# Changing an antibody Fv against an ASCH domain, mutant by mutant

The antibody in this design run covers a patch of an ASCH domain-containing protein made of strands, neighbouring loops and a bit of helix. The surface mixes charged side chains with aromatic and aliphatic ones. Every structure here is a prediction, and the outcomes come from scoring those predicted interfaces, with nothing measured.

Target sequence: MSTLHLTLKKQWFDMILSGVKTEEYRDIKPYYNLRLIGKEYDSVIFRNGYARDAPRLTIELKSIRFGTGKPEWGAEANKKYFVLYLGKIINTKNIDK

Starting Fv: VH: QVQLQESGAEVMKPGASVKISCKATGYSITLSFMEWMKQRPGGGLEYIGEILPASGGTYYNEKFKGKATFTADTSSNTAYMQLSSLTSEDSAVYYCARFKNFYRYWGQGTTLTVSS VL: DIELTQSPATLSVTPGDSVSLSCRASQSILFMLHWYQQKSHEPPRLLIKYGKMLQSGIPSRFSGSGSGTDFTLSINSVETEDFGMYFCGQAFSNPYTFGGGTKLEIK

Backbone model:
Amino acid sequence: MSTLHLTLKKQWFDMILSGVKTEEYRDIKPYYNLRLIGKEYDSVIFRNGYARDAPRLTIELKSIRFGTGKPEWGAEANKKYFVLYLGKIINTKNIDK
Amino acid sequence: QVQLQESGAEVMKPGASVKISCKATGYSITLSFMEWMKQRPGGGLEYIGEILPASGGTYYNEKFKGKATFTADTSSNTAYMQLSSLTSEDSAVYYCARFKNFYRYWGQGTTLTVSS
Amino acid sequence: DIELTQSPATLSVTPGDSVSLSCRASQSILFMLHWYQQKSHEPPRLLIKYGKMLQSGIPSRFSGSGSGTDFTLSINSVETEDFGMYFCGQAFSNPYTFGGGTKLEIK
Repeated sequence: MSTLHLTLKKQWFDMILSGVKTEEYRDIKPYYNLRLIGKEYDSVIFRNGYARDAPRLTIELKSIRFGTGKPEWGAEANKKYFVLYLGKIINTKNIDK
Repeated sequence: QVQLQESGAEVMKPGASVKISCKATGYSITLSFMEWMKQRPGGGLEYIGEILPASGGTYYNEKFKGKATFTADTSSNTAYMQLSSLTSEDSAVYYCARFKNFYRYWGQGTTLTVSS
Repeated sequence: DIELTQSPATLSVTPGDSVSLSCRASQSILFMLHWYQQKSHEPPRLLIKYGKMLQSGIPSRFSGSGSGTDFTLSINSVETEDFGMYFCGQAFSNPYTFGGGTKLEIK
């Protein structure tokens, strides 16, 4: 079982935490090419910020594909992304503090 | 090990419908997309479309809209493709495939023969 | 739809020869091209993913190169088990598409 670690701005973090947002997007660029392509992840840990005690959620990762995203979830219209299809929240940390 | 076991070969008459099954073992079908492909004699592969069993969401290649219907039964870990209004053009080998993180793992194929 | 054009349609070679198979896309697909081998009465077998990454368990005589629109599968010193069909497939956008194939056959 392998876990991907990513950082999210509060807006998107909160939408994933609430269950409203079921996809996350990353730019197609060398940094993400190296981290995502050829890797098998079963889950993602999203952090809201870089502090050691930043809010975190761990969530199922169903698949990673190329595609366009939803503007209401932070994608630019007609732009291609790595699309992370999310599942159930597995656990959370530091959400209220 | 991941395995995809498709239902056996089918011989069908024109106008009938057929339902091809794809049973997964070694993983839960709720963890990935399940794709379907068609290969006619002579070798060309065509992508029919896909289902994400966790949500029931589907995508159909326009060429197969109205022809193919995907379902999944998560309790039996099995995906299904129904082909309707069969014609001789539907005679082919049909593959299911697990698609996760840019990878495909293929089933063994189901041969469908449509003849009068 | 993104068209993939494979050439040549047939390669006739003697074991020990080295060959290159071409796949050209009708528009850029970045590196999102996979190569498959298919033997008679078998499902396709993944050889190369993302244009150049060798799939686990595939012999090192297979290699891939290219990006954008032009991709090449190379086989260094063809062995008898390598004869069969070779397909490229793109995973850049739906509907996903495949090339028409190259038949590698014994001379």

Numbering runs sequentially along each chain, with no antibody scheme applied. Residues labelled heavy or light belong to the antibody, and all others to the target. Each mutant is compared with the reference, the best design so far.

## Heavy E35D, K100L, F102R and light Y50F

Heavy Glu35 and Lys100 form salt bridges with Arg65 and Asp42, respectively. Heavy Phe102 rests against Ile64, Arg65, Phe66 and Phe82, and light Tyr50 against Ile37 and Gly38.

The mutant ranks far worse and has no reliable predicted pose. Disturbing charge pairs while placing an arginine near Arg65 could be costly, but no single change can be blamed.

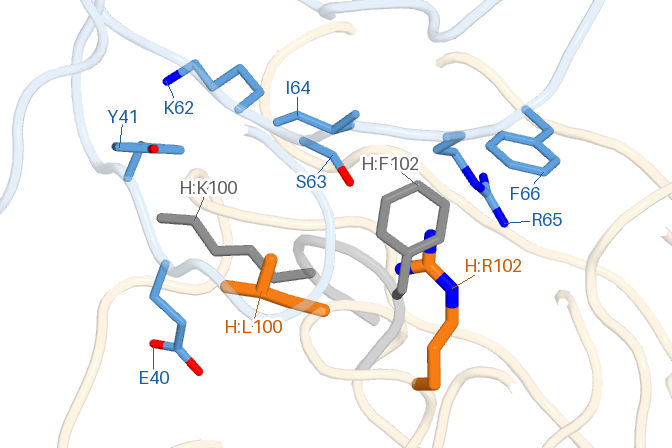
Heavy F102R and K100L laid onto the reference pose near Lys62, Arg65 and Phe66, with old side chains gray, new ones orange and target residues blue. These views use one predicted model apiece and draw its polar contacts as dashes; only those that persist from model to model count as bonds in the text.

## Heavy L31S, N101Y and light F31Y, A91I

Heavy Asn101 lies against Ile64 and hydrogen-bonds to its backbone, while light Phe31 packs on Asn33 and Ile37. Heavy Leu31 only grazes Leu61 and Lys62, as light Ala91 does Phe66.

This combination comes out ahead in the prediction and becomes the reference. Heavy Tyr101 meets Glu40 and Tyr41 and hydrogen-bonds to Asp42, while the other positions keep similar contacts. A ring tipped with a hydroxyl plausibly suits this acidic loop, though the credit belongs to the set.

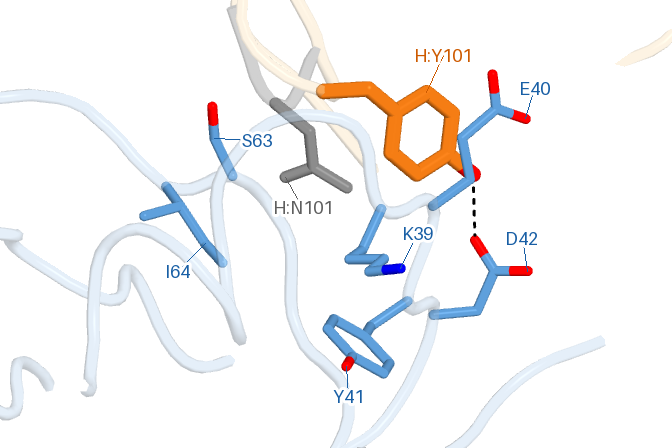
Heavy N101Y beside Glu40, Tyr41, Asp42 and Ile64.

## Heavy F99L, Y101L and light I91F, F92G

Heavy Phe99 leans on Arg65, and heavy Tyr101 holds the acidic loop. Light Ile91 brushes Phe66, and light Phe92 covers Phe66 and Lys80.

The result falls far behind in the prediction, without a trustworthy pose. Stripping several aromatic rings from the interface may simply remove too much packing.

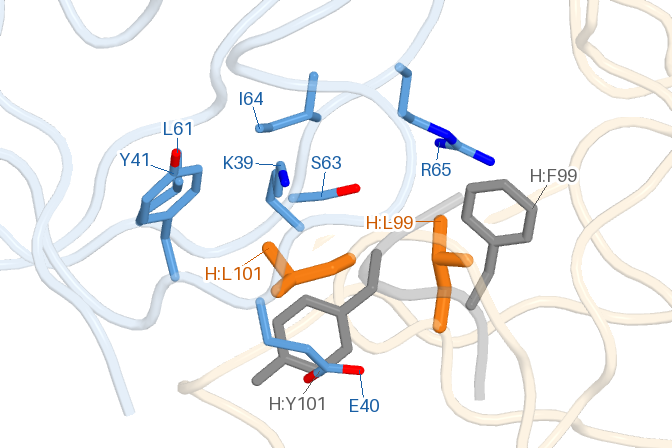
Heavy Y101L and F99L near Glu40, Tyr41 and Arg65.

## Heavy F33Q, Y101N and light M32Y, Y50Q

Heavy Phe33 sits against Ser63, Arg65 and Tyr85, and heavy Tyr101 against the acidic loop. Light Met32 touches Ile37 and Phe66, while light Tyr50 touches Ile37 and Gly38.

This mutant ranks far worse, and its placement on the target is uncertain. Trading rings for amides may weaken packing, and tyrosine may crowd light position 32, but the effects cannot be separated.

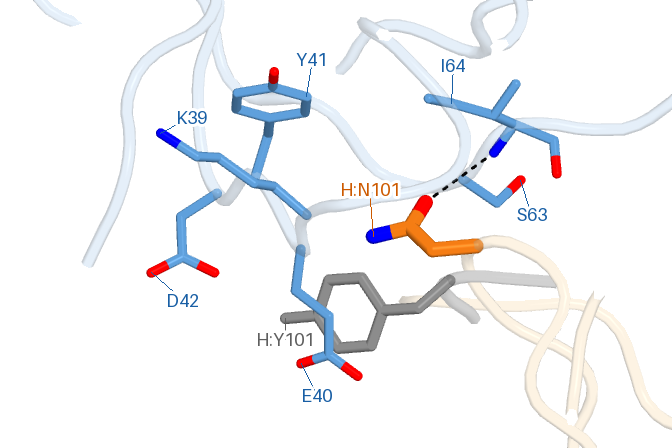
Heavy Y101N near Glu40, Tyr41, Asp42 and Ile64.

## Heavy F99S

Heavy Phe99 packs on Arg65. With serine in its place, the design ranks worse.

Heavy Ser99 does form a hydrogen bond to Arg65. That apparently fails to make up for the ring, whose broad face can shelter an arginine side chain and interact favorably with its charge.

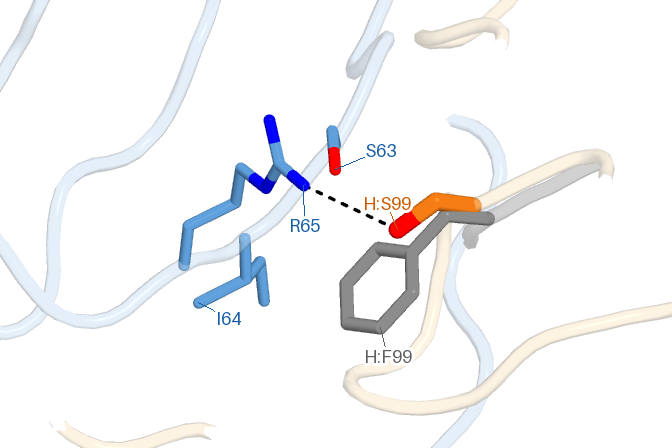
Heavy F99S next to Ser63, Ile64 and Arg65.

## Light M32A

Light Met32 reaches both Ile37 and Phe66. Trimming it to alanine comes out ahead in the prediction, giving a new reference.

Light Ala32 keeps only the Phe66 contact, but light Ile91 now packs there too, and the backbone of light Phe92 hydrogen-bonds to Lys80. The smaller side chain probably lets its neighbours settle closer to the target.

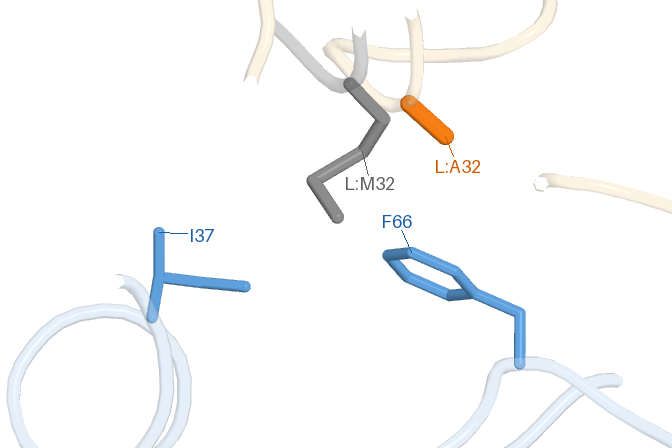
Light M32A beside Ile37 and Phe66.

## Heavy F33K

Lysine replaces heavy Phe33, the ring lying against Ser63, Arg65 and Tyr85. The mutant ranks far worse and yields no dependable pose.

Lysine lacks the flat packing surface and would bring a positive charge close to Arg65. Either could contribute.

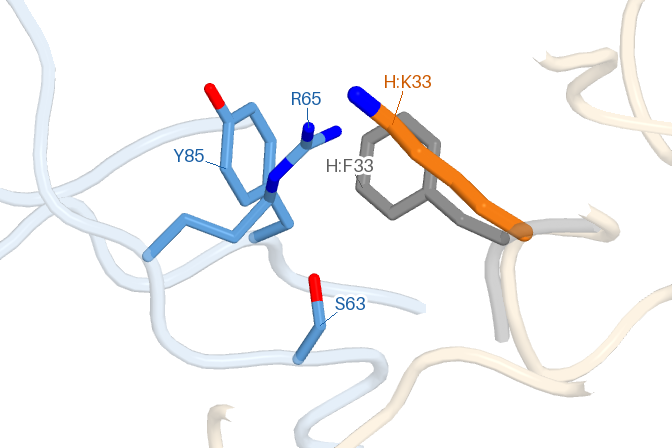
Heavy F33K near Ser63, Arg65 and Tyr85.

## Heavy S32V and Y101M

Heavy Ser32 makes only glancing contact with Lys62. Heavy Tyr101 packs on Glu40 and Tyr41 and hydrogen-bonds to Asp42.

The pair comes out behind in the prediction. Heavy Val32 remains peripheral, while heavy Met101 touches Glu40 and Ile64 but cannot replace the bond to Asp42. Heavy Lys100 also loses a hydrogen bond to the Leu61 backbone. The missing tyrosine is the likelier cause, although it is not isolated here.

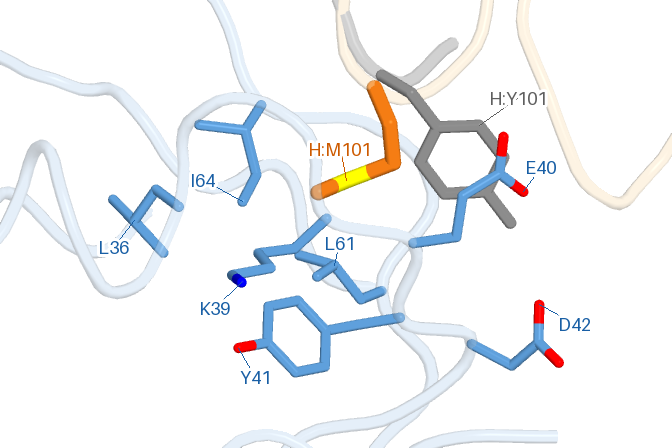
Heavy Y101M among Glu40, Tyr41, Asp42 and Ile64.

## Heavy S31A, F33Y, F99I and light A32M

Heavy Ser31 skims Leu61 and Lys62. Heavy Phe33 and Phe99 both press on Arg65, the former also on Ser63 and Tyr85, and light Ala32 touches Phe66.

The mutant ranks far worse, with no convincing pose. It alters both phenylalanines at Arg65 and restores the less favored methionine, so several penalties may add up.

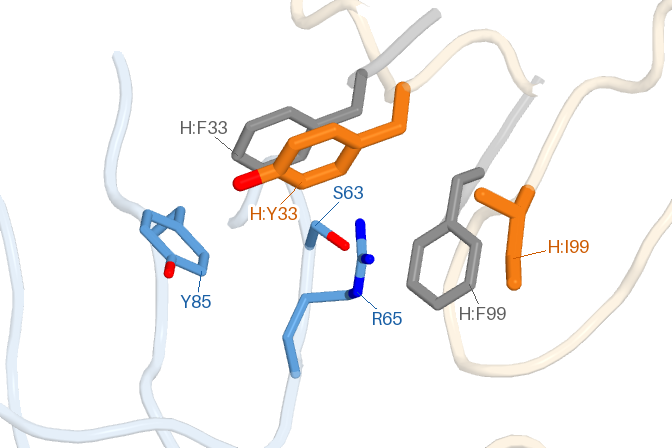
Heavy F33Y and F99I around Ser63, Arg65 and Tyr85.

## Light S93D

Light Ser93 sits at the fringe, just reaching Lys80. With aspartate there, the design ranks about the same, and the reference stays.

Light Asp93 forms a salt bridge with Lys80. Charge pairs at the edge of an interface often add little, perhaps because water already satisfies both partners.

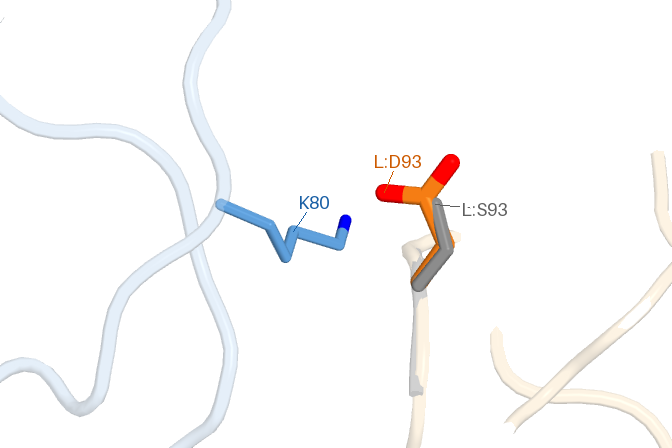
Light S93D beside Lys80.

## Heavy F99G and K100S

Heavy Phe99 covers Arg65. Heavy Lys100 pairs with Asp42, hydrogen-bonds to the Leu61 backbone and lies along Lys62.

Together the changes come out far behind in the prediction. Heavy Gly99 hardly reaches Arg65, and heavy Ser100 offers only a hydrogen bond to the Lys62 backbone. Heavy Tyr101 lets go of Tyr41 and Asp42, and heavy Phe102 of Ile37. Light Lys49 gains contacts with Gly38 and Glu40, but these seem poor compensation for the weakened hold on Arg65 and Asp42.

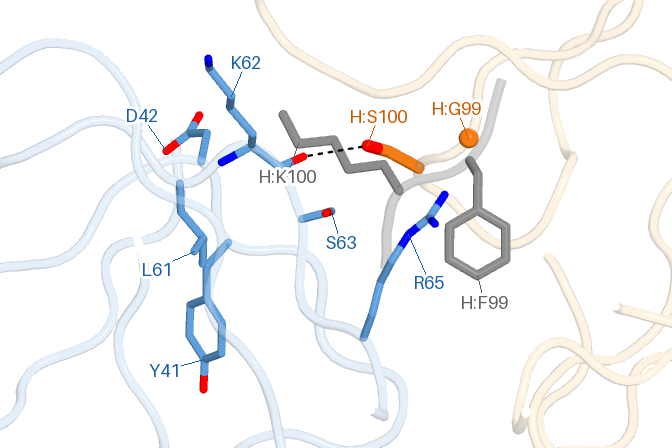
Heavy K100S and F99G near Asp42, Leu61, Lys62 and Arg65.

## Heavy F33W

This change enlarges the ring of heavy Phe33, which meets Ser63, Arg65 and Tyr85. It ranks far worse.

Of those partners, heavy Trp33 retains only Arg65, and heavy Ala54 slips away from Lys62. Being aromatic is apparently not enough, and the site seems to need phenylalanine's size and shape.

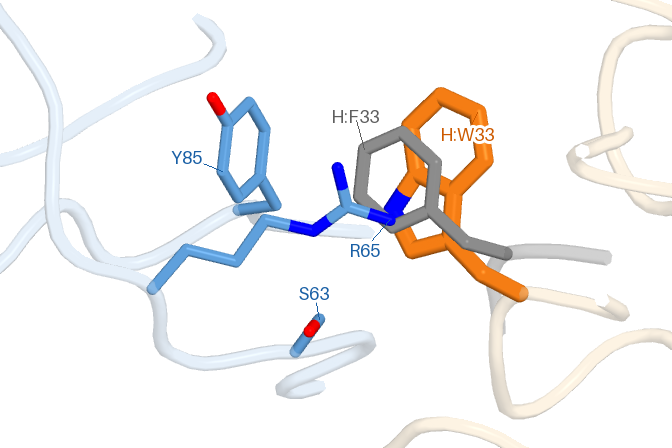
Heavy F33W with Ser63, Arg65 and Tyr85.

## Light A32F

Light Ala32 rests on Phe66. Putting phenylalanine here leaves the design far behind in the prediction.

The new ring reaches Ile37, Phe66 and Phe82, but heavy Phe102, light Tyr31 and light Ile91 all lose their packing on Phe66. Bulk at this position probably gains its own contacts by displacing others, consistent with alanine outranking methionine.

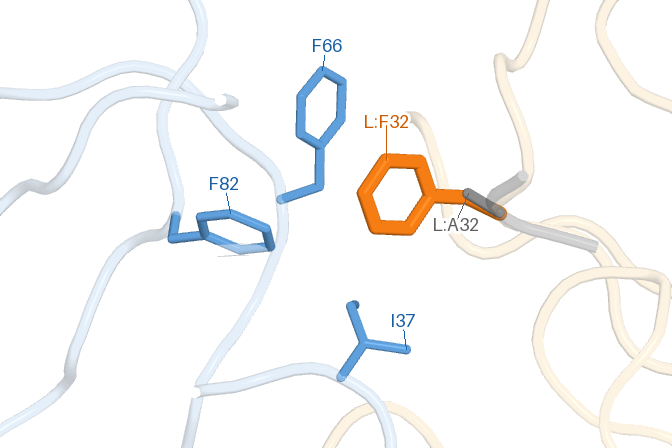
Light A32F among Ile37, Phe66 and Phe82.

## Heavy F102G

Heavy Phe102 packs against Ile37, Ile64, Arg65, Phe66 and Phe82, and glycine removes that side chain entirely. The mutant ranks better and becomes the reference.

Heavy Gly102 makes no lasting target contact. Instead, heavy Tyr101 packs on Asp42, heavy Tyr103 meets Glu40, and light Lys49 forms a salt bridge with Glu40. Heavy Ala54, Lys100 and Tyr101 give up contacts with Lys62, Leu61 and Tyr41, respectively. This exchange does not clearly explain the gain, though extra room or flexibility may help the CDR-H3 loop settle.

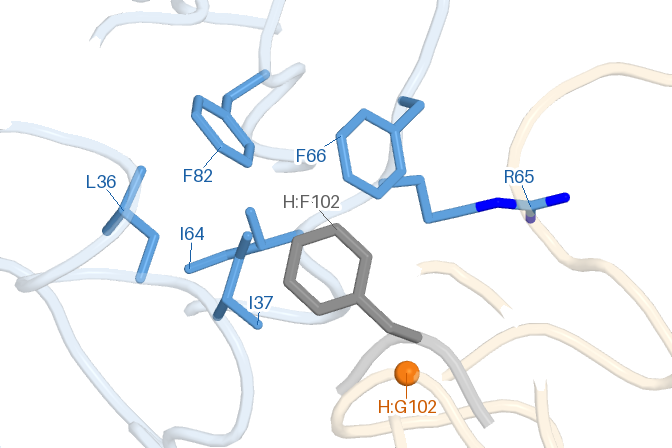
Heavy F102G near Ile37, Ile64, Arg65, Phe66 and Phe82.

## Heavy A54D and K100R

Heavy Ala54 now barely reaches Lys62, while heavy Lys100 lies against it and pairs with Asp42. The double change comes out ahead in the prediction and is carried forward as the reference.

Heavy Asp54 packs on Lys62 and forms a salt bridge with it. Heavy Arg100 keeps the Asp42 pairing and hydrogen-bonds to the Leu61 backbone. Light Tyr31 gains contacts with Asn33 and Phe66, while light Lys49 releases Glu40 and light Tyr50 leaves Gly38. Both new side chains complement nearby target charges, so either may be responsible.

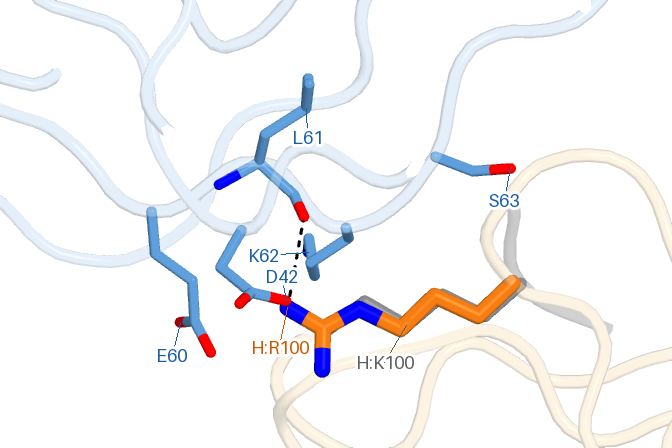
Heavy K100R near Asp42, Leu61 and Lys62.

## Heavy F33R

Arginine takes the place of heavy Phe33 against Ser63, Arg65 and Tyr85. The design ranks far worse.

Heavy Arg33 still touches Arg65 and Tyr85, but puts like charges close together, and heavy Leu52 and Asp54 lose their packing on Lys62. Repulsion probably contributes. Since tryptophan also ranks far worse, losing phenylalanine's fit likely matters too.

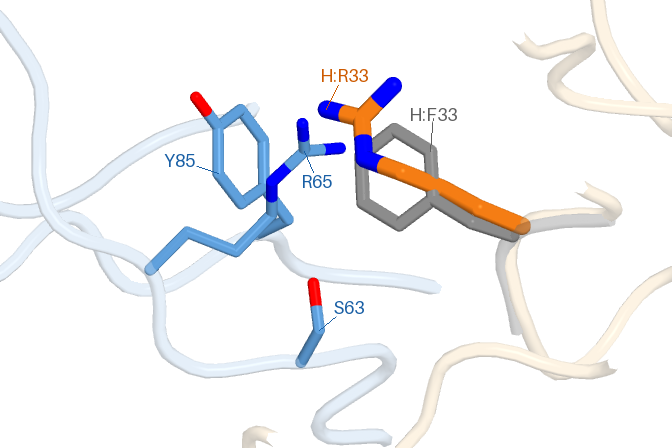
Heavy F33R beside Ser63, Arg65 and Tyr85.

## What this target wants from a binder

The best design carries heavy L31S, A54D, K100R, N101Y and F102G, plus light F31Y, M32A and A91I. It ranks far better than the start and has a confidently predicted interface.

Final Fv: VH: QVQLQESGAEVMKPGASVKISCKATGYSITSSFMEWMKQRPGGGLEYIGEILPDSGGTYYNEKFKGKATFTADTSSNTAYMQLSSLTSEDSAVYYCARFRYGYRYWGQGTTLTVSS VL: DIELTQSPATLSVTPGDSVSLSCRASQSILYALHWYQQKSHEPPRLLIKYGKMLQSGIPSRFSGSGSGTDFTLSINSVETEDFGMYFCGQIFSNPYTFGGGTKLEIK

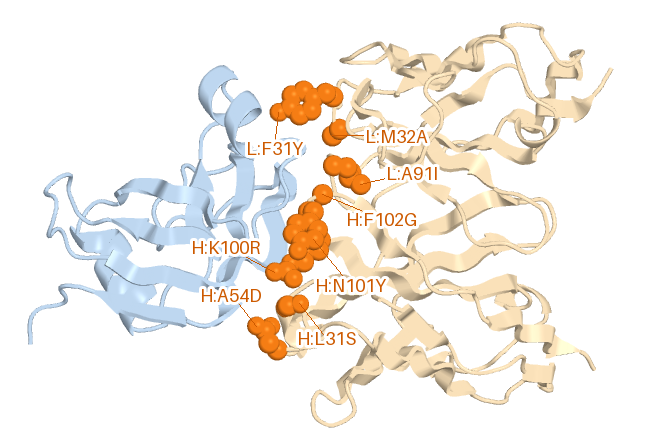
The whole final complex, with the target pale blue, the binder pale orange and side chains that differ from the start as orange spheres.

The predictions favor surrounding Arg65 with rings and acids. Heavy Phe33 and Phe99 have direct support from single changes. Heavy Glu35 and Glu50 supply salt bridges and light Tyr96 a hydrogen bond, though none is tested alone.

Nearby, the favored design matches charges, with heavy Asp54 at Lys62 and heavy Arg100 at Asp42. Heavy Tyr101 and Tyr103 add packing and hydrogen bonds along the acidic loop. Around Phe66 and Ile37, the predictions favor small residues at light 32 and heavy 102, leaving much of the packing to light Tyr31, Tyr50 and Phe92.

They argue against positive charge or a larger ring at heavy 33, a small residue at heavy 99, and bulk at light 32. A further salt bridge to Lys80 at the rim brings no clear predicted gain in binding.